Nanobody variants against the 3-isopropylmalate/(R)-2-methylmalate dehydratase small subunit

The target was the small subunit of 3-isopropylmalate/(R)-2-methylmalate dehydratase, an enzyme of branched-chain amino acid biosynthesis. The site was a mostly helical surface formed largely by the C-terminal end of the chain shown.

Target sequence: MKIRGRVWVLKDKDGKLISDIDTDMIFHNRYLAITDINEMGQYALDNLEGWEDFSRKAKKGDIIIAGENFGSGSSRQQAVDCFKALGIALIVAKSFGAIYKRNAINSALPIIEAKNIEEIDVVDGDEIEVDTETGLITNLKNGKKTYAKPFSSVQRDILEAGGLFEFAKKLEV

Starting nanobody (VHH) sequence: QLQLVESGGGLVQAGGSMRLSCAASRNIAELINGWHRQAPGKQRELVAKIFLDFIEYADSVKGRFTISRDNTKNTVYLQMNSLKVEDTAVYYCAAYSSAEREYYWGQGTQVTVSS

Co-folded model of the target and the binder:
Amino acid sequence: MKIRGRVWVLKDKDGKLISDIDTDMIFHNRYLAITDINEMGQYALDNLEGWEDFSRKAKKGDIIIAGENFGSGSSRQQAVDCFKALGIALIVAKSFGAIYKRNAINSALPIIEAKNIEEIDVVDGDEIEVDTETGLITNLKNGKKTYAKPFSSVQRDILEAGGLFEFAKKLEV
Amino acid sequence: QLQLVESGGGLVQAGGSMRLSCAASRNIAELINGWHRQAPGKQRELVAKIFLDFIEYADSVKGRFTISRDNTKNTVYLQMNSLKVEDTAVYYCAAYSSAEREYYWGQGTQVTVSS
């Protein structure tokens, strides 16, 4: 399938993609008492320097671009759920923390790894198209292309089912 | 394309233990694996399933049965403890493959629990 959306490129003040964005930066532990998913989106990236207003600017269908090791640190399901609540269509990162990757896939939040994402010269407000079957990423503003790792068959099936629990029902027949 | 072969069944006294094995002809790491059973005159029922870290059991076997797998041996196990006469059934190994979008079944192994 193809995912198209407006991008937010998570850069630091030096213009470099931010790496090692941990789950506390994504969804701060002071908000962990919040259990209503509809309230989680407003706190997404609230603890990431320079990006504290992200949740007020983001719109359904937007795409996030980040550096290496996105979602590092301890397991925190709300760091996945906050982006689902905002309607984020896809997170593109150079790499993901292993626990975060599993939690995102199992919760049907689309994520994809693109080691060379900087090659397409994306800036905030650009639109990209990602083909999840081939891994092709196109910057629709300048026509530049790179490749991500495509979705695995398991990730595709979990996403189509709407999550791990729905996918796991396959053996109940 | 995937072959599943059960072993380890037989006769056991009530209160006893038994371990079933399911040898797969290829890698099982990304499969949903499970065990079903069918008692005489009953419908086949899911006993246990495992996918990645997700494990689920039928209520009738919780606390007595344990599903596990060894991906290096392509083998799925069912450890059955505190066996009861009502556990008497043919036990089937099952799998679902996302890559092929297909279900696979073993031929079954008989477990008979005597009082």

Residues are numbered sequentially along each chain, not by an antibody scheme. Every structure and outcome here came from a computed picture of the interface, and none was measured at the bench.

On the target, the site combined the nonpolar V154, I158, L164, F165, F167, A168 and L171 with the charged R156, D157, E160, K170 and E172. The starting nanobody met it with all three CDRs and framework residue H36. Each candidate was made from the incumbent, the best design at that point, and compared with it.

1. Y96E, in CDR3, made predicted binding far weaker. The tyrosine had rested against target F167 and K170, whereas the glutamate variant could not be placed on the target with confidence. An aromatic ring suits both a phenylalanine and the hydrocarbon stem of a lysine, and exchanging it for a charge probably removed that packing. The starting design remained the incumbent.

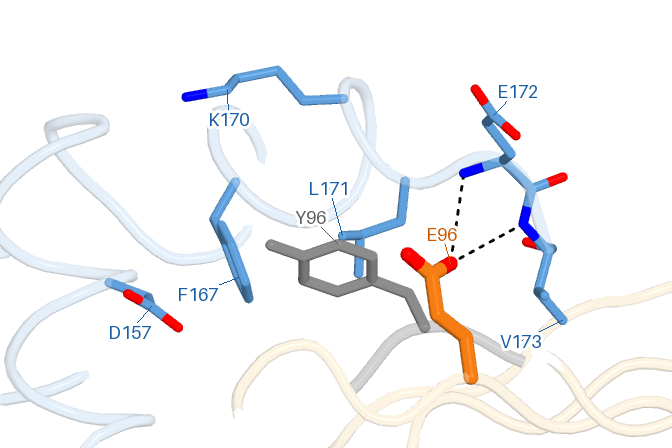
Close-up of Y96E, with the old side chain in gray, the new one in orange and target residues, including F167, K170 and L171, in blue. Only one of the repeated predictions is pictured each time, with dashes for its possible hydrogen bonds; the text goes by what most predictions agree on, which may be fewer bonds.

2. With A99H, also in CDR3, predicted affinity fell. The alanine had only grazed target S153, and no reliable pose emerged with histidine. So light a contact did not explain the loss, though the loop may have accommodated a larger side chain poorly. The replacement was dropped.

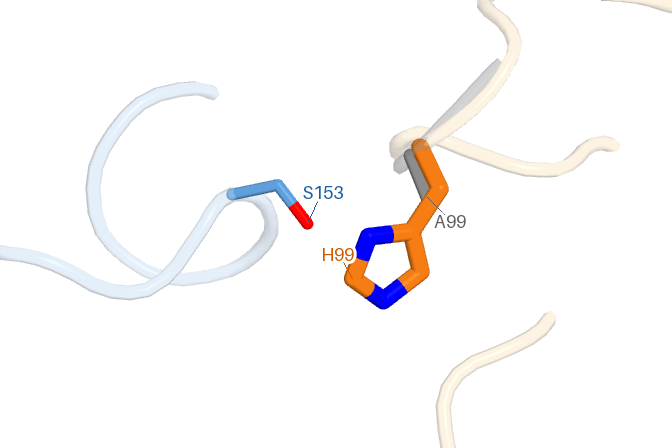
A99H beside target S153.

3. Y96Q was predicted to diminish binding sharply. The ring that had lain on target F167 and K170 gave way to a neutral amide, and the complex had no dependable pose. Since glutamine fared as badly as glutamate, the missing ring seemed a likelier cause than negative charge alone. The tyrosine stayed.

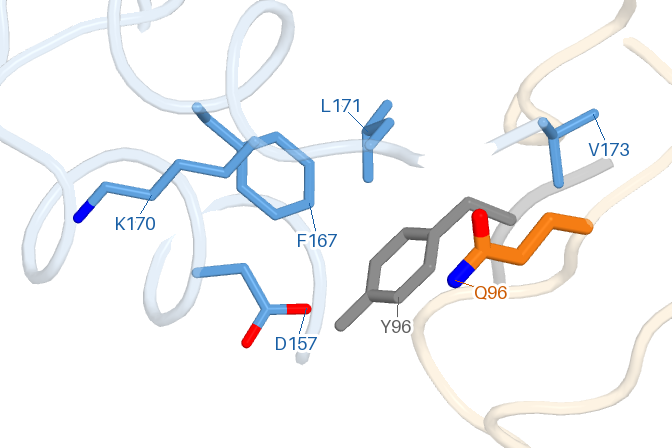
Y96Q with target D157, F167, K170, L171 and V173.

4. G34P+S98D was expected to hurt binding and was not kept. In the incumbent, G34 of CDR1 brushed target L171. S98 of CDR3 fitted against target S153, V154 and D157, hydrogen bonding to D157 and, through its backbone, to target R156. The candidate's placement was uncertain. Aspartate may have been repelled by target D157, or proline may have strained the backbone at a former glycine, but the two effects could not be separated.

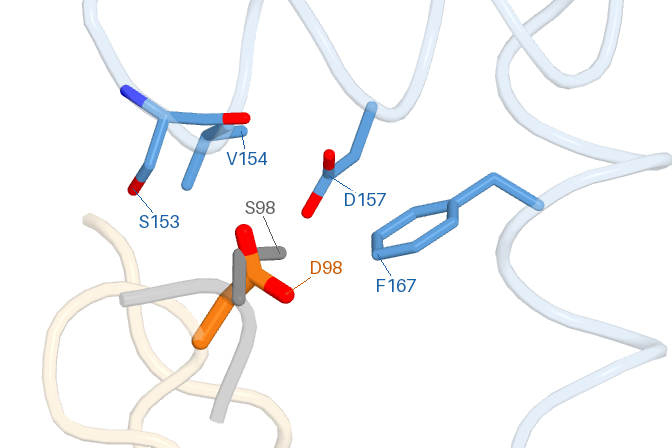
S98D among target S153, V154, D157 and F167.

5. For I32E+S98W, predicted affinity fell steeply. I32 of CDR1 had been in contact with target F167, K170 and L171, while S98 had made its hydrogen bonds to target R156 and D157. No trustworthy pose was found for the pair. A charge against a largely nonpolar patch and a bulky indole in place of a small serine were both plausible causes. The incumbent stood.

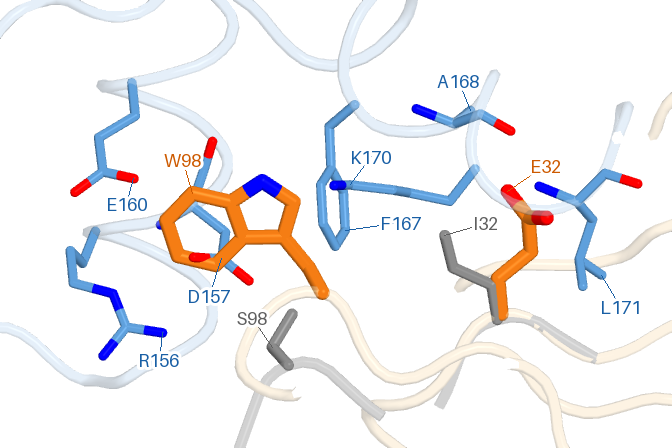
I32E+S98W laid onto the earlier design's pose, with target residues including R156, D157, F167, K170 and L171.

6. F51I, in CDR2, was predicted to boost binding, and this candidate became the incumbent. The phenylalanine had reached target V154, I158, L164 and F167, whereas isoleucine lay against L164, F167 and A168 in a shifted pose. Binder L52 took over from E30 against target V154, and binder I32 left target K170. A hydrogen bond to the backbone of target L171 passed from binder H36 to K49, and H36 met target V173. The smaller side chain, still hydrophobic, may have let the nanobody settle better as a whole.

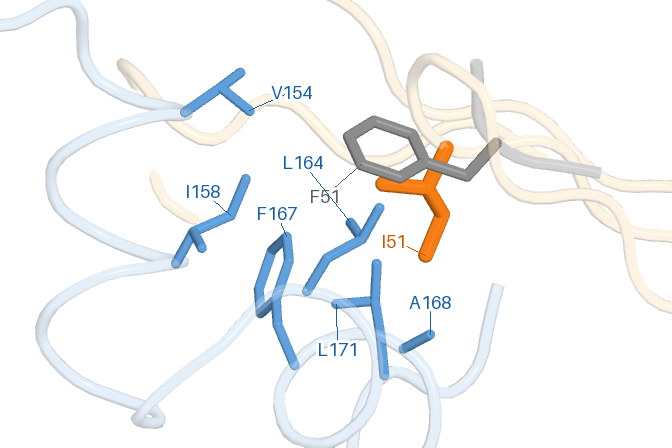
F51I with target V154, I158, L164, F167, A168 and L171.

7. D53T, in CDR2, left predicted binding about the same. The aspartate had leaned on target R102 and formed a salt bridge with it, while threonine only skimmed target R102, N106 and L164. Elsewhere, binder E30 regained target V154 and binder I32 added target A168 and K170, but binder H36, L52 and Y96 lost some packing. Either the salt bridge was worth little or the rearrangement offset its loss. The aspartate was retained.

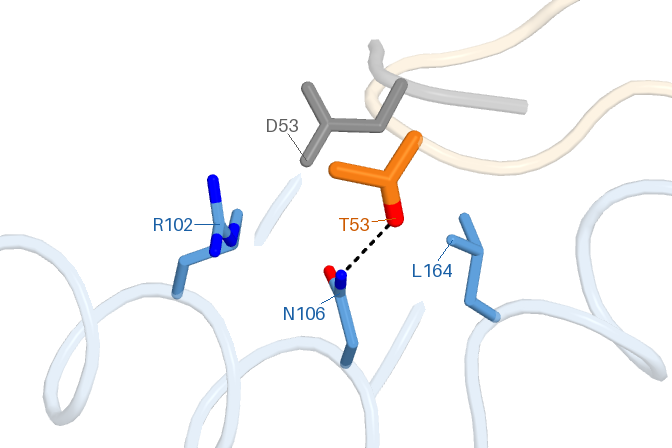
D53T near target R102, N106 and L164.

8. Predicted binding was much weaker with L52I+Y96L. In the incumbent's pose, L52 of CDR2 covered target V154 and I158, and binder Y96 lay against target L171 and V173. The candidate could not be positioned reliably and was set aside. The earlier results at position 96 cast suspicion on the loss of tyrosine, although the altered branching at position 52 could also have contributed.

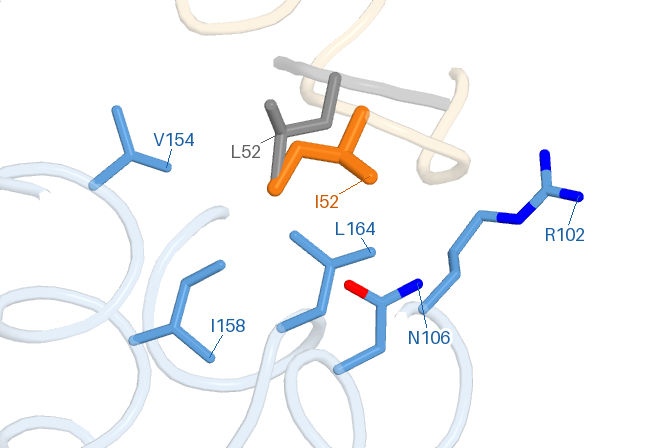
L52I with target R102, N106, V154, I158 and L164.

9. With I32L+Y103L, predicted affinity rose, and both replacements were carried forward. I32 had contacted target F167, L171 and V173; leucine kept F167 and L171 and exchanged V173 for A168 and K170. In CDR3, Y103 had spanned target L171, E172 and V173, with a hydrogen bond to the E172 backbone, whereas leucine retained only V173. Binder H36 recovered its hydrogen bond to the backbone of target L171 as binder K49 lost its own, and framework L46 came against that same target leucine. A better fit along the target's last helix may have outweighed the lost tyrosine contacts, but neither replacement was tested alone.

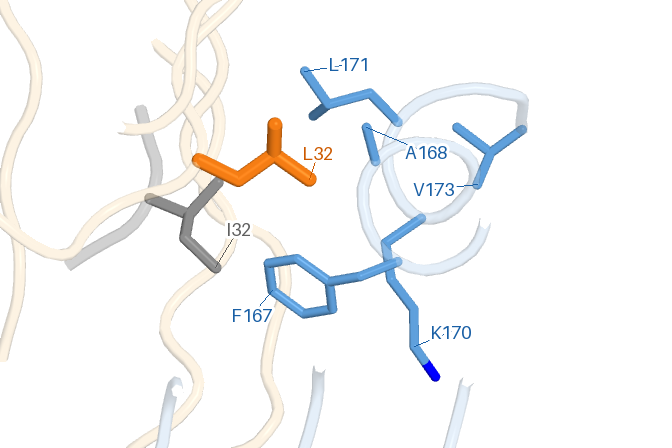
I32L with target F167, A168, K170, L171 and V173.

10. N33I, in CDR1, was expected to help binding and joined the incumbent. Asparagine and isoleucine alike made only glancing contact with target L171. Binder K49 stopped packing against target L171, as did binder D53 against target R102, so the contacts did not account for the gain. An effect on the nanobody's own structure around L32 was one possibility.

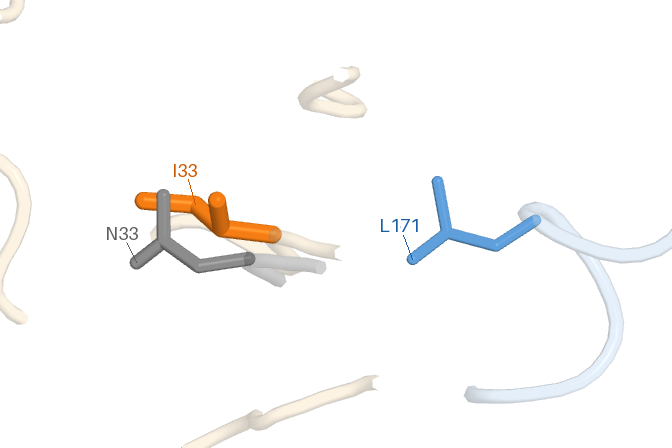
N33I beside target L171.

11. S98Y+A99H was predicted to diminish binding. Tyrosine lay against target D157 and E160, giving up the serine's fit with target S153 and V154 and its hydrogen bonds to target R156 and D157. Histidine found no lasting partner, where alanine had brushed target S153. Binder K49 and L103 gained contact with target L171, but L103 lost target V173. The missing hydrogen bonds were a reasonable suspect, yet A99H had already lowered predicted affinity by itself, so S98Y could not be singled out. Neither was kept.

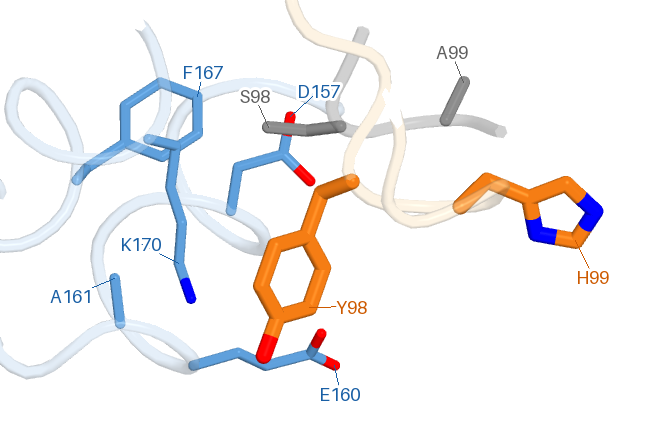
S98Y+A99H, with the old binder laid onto the new pose and target D157, E160, A161, F167 and K170 drawn.

12. Y96E, now made on the updated incumbent, again sent predicted affinity far down. Tyrosine had covered target F167 and K170 in this design. Glutamate stayed against K170 and formed a salt bridge with it, but no longer reached F167. Binder L32 also lost target K170, and binder S98 lost both its packing with target V154 and its backbone hydrogen bond to target R156. The charge pair apparently could not replace an aromatic ring that may also have held CDR3 in position. The incumbent was unchanged.

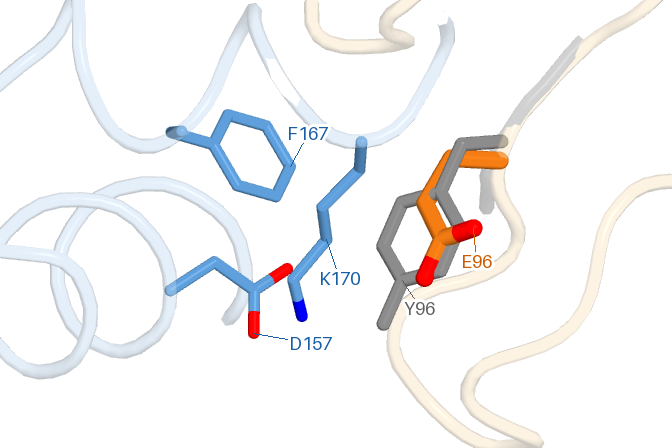
Y96E with target D157, F167 and K170.

13. A94L, at the base of CDR3, made no appreciable difference to predicted affinity. Alanine had scarcely reached target L171, and leucine packed against it. That target residue was already met by binder L32, H36 and L46, so further cover may have had little to add. The alanine stayed.

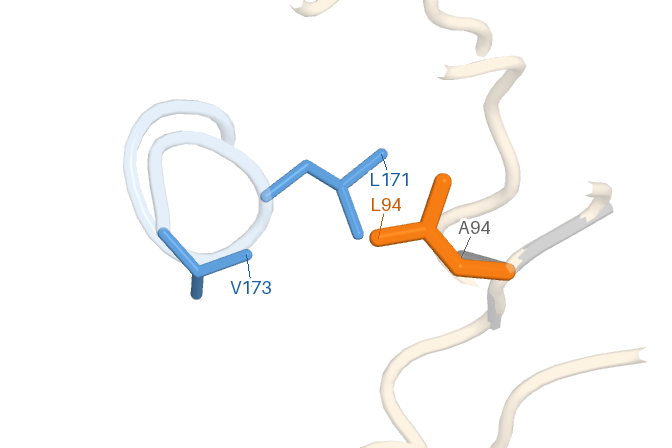
A94L near target L171 and V173.

14. L32V gave far weaker predicted binding and was discarded. Valine preserved the contacts with target F167, A168 and L171 but fell short of target K170, while binder I51 picked up target A168. The contact changes were modest for so large a drop. Valine is shorter and branches nearer the backbone, so it probably filled this space less completely than leucine.

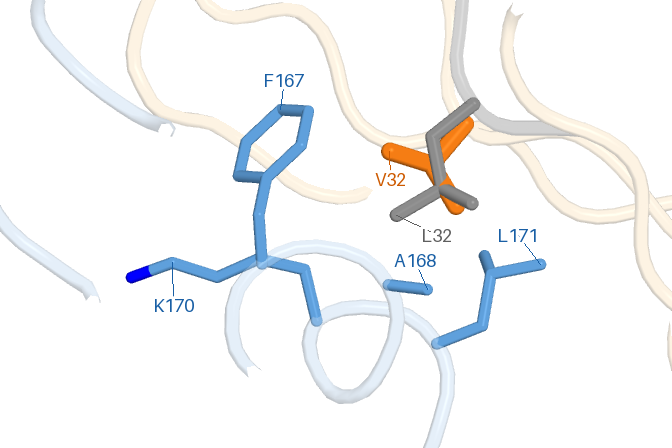
L32V with target F167, A168, K170 and L171.

15. L32F was expected to hurt binding severely. The ring kept target F167 and L171 and reached V154, but left A168 and K170. Binder H36 lost its hydrogen bond to the backbone of target L171, binder L46 came off that residue, and binder K49 no longer packed against target A168. New contacts from binder I51 and Y96 to target L171 evidently did not compensate. Together with the valine result, this suggested a space with narrow limits on size and shape, and leucine was retained.

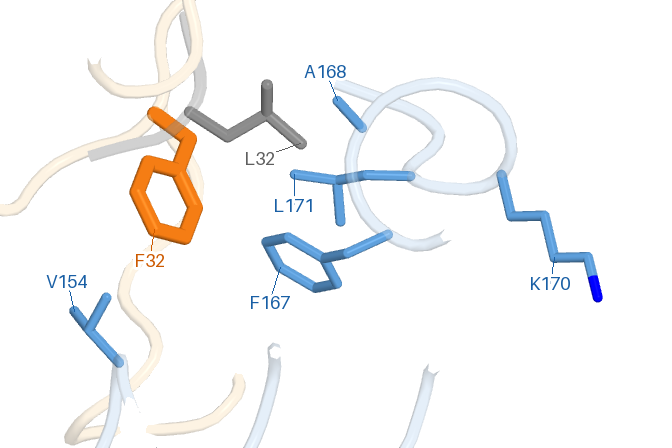
L32F with target V154, F167, A168, K170 and L171.

16. With Y96N, predicted binding was weaker, and the incumbent held. Asparagine made only marginal contact with target F167 and K170, which the tyrosine had covered. As with glutamate, binder S98 lost target V154 and its backbone hydrogen bond to target R156; binder L103 also left target V173. This again suggested that the ring supported the rest of CDR3. The contacts did not show why asparagine cost less than glutamate.

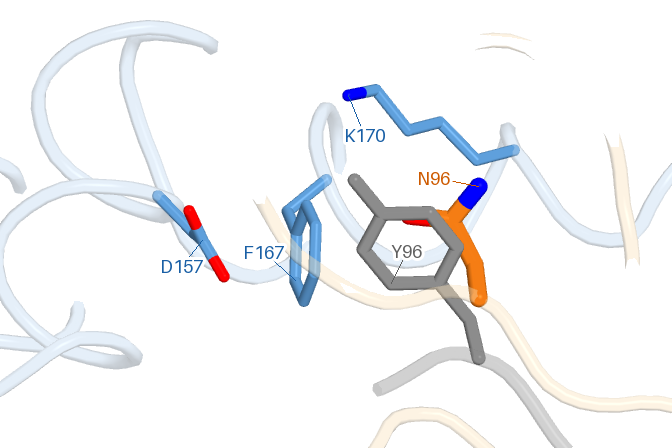
Y96N with target D157, F167 and K170.

The best design overall was candidate 10, which carried I32L+N33I+F51I+Y103L. Its predicted binding was far stronger than that of the starting design, and its interface was modelled with moderate confidence.

Final sequence: QLQLVESGGGLVQAGGSMRLSCAASRNIAELLIGWHRQAPGKQRELVAKIILDFIEYADSVKGRFTISRDNTKNTVYLQMNSLKVEDTAVYYCAAYSSAERELYWGQGTQVTVSS

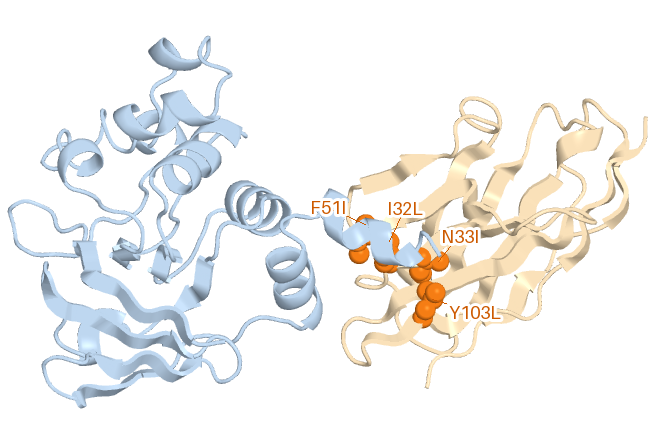
The whole final complex, with the target in pale blue, the binder in pale orange and the side chains that differ from the start as orange spheres.

The predictions favored a binder with closely fitted nonpolar side chains along the target's last helix, particularly against F167, A168, K170 and L171. Binder positions 32 and 96 gave the clearest evidence. Position 32 did best with leucine, and both the smaller valine and the larger phenylalanine were heavily penalized. Position 96 favored tyrosine over every polar replacement, even one that made a salt bridge, and leucine fared badly there in a paired change. At binder position 51, isoleucine against target L164 and F167 was preferred to phenylalanine. Isoleucine was also favored at position 33, for reasons the contacts did not reveal, while leucine at 103, against target V173, was supported only together with I32L.

Around that core, the best model placed binder F54 against target L164, F165 and A168, and hydrogen bonded binder H36 and K49 to the target backbone. Salt bridges joined binder K49 to target E172 and binder R101 to target D157 and E160, though none of these binder positions was varied. Small residues were favored where CDR3 met target S153 to D157: alanine at 99 and a hydrogen-bonding serine at 98, although the serine was only ever replaced in pairs. Removing the salt bridge to target R102 or adding bulk at binder position 94 changed little. The predictions argued against giving up the ring at 96, resizing the leucine at 32 and, more tentatively, placing bulky or acidic side chains next to target D157.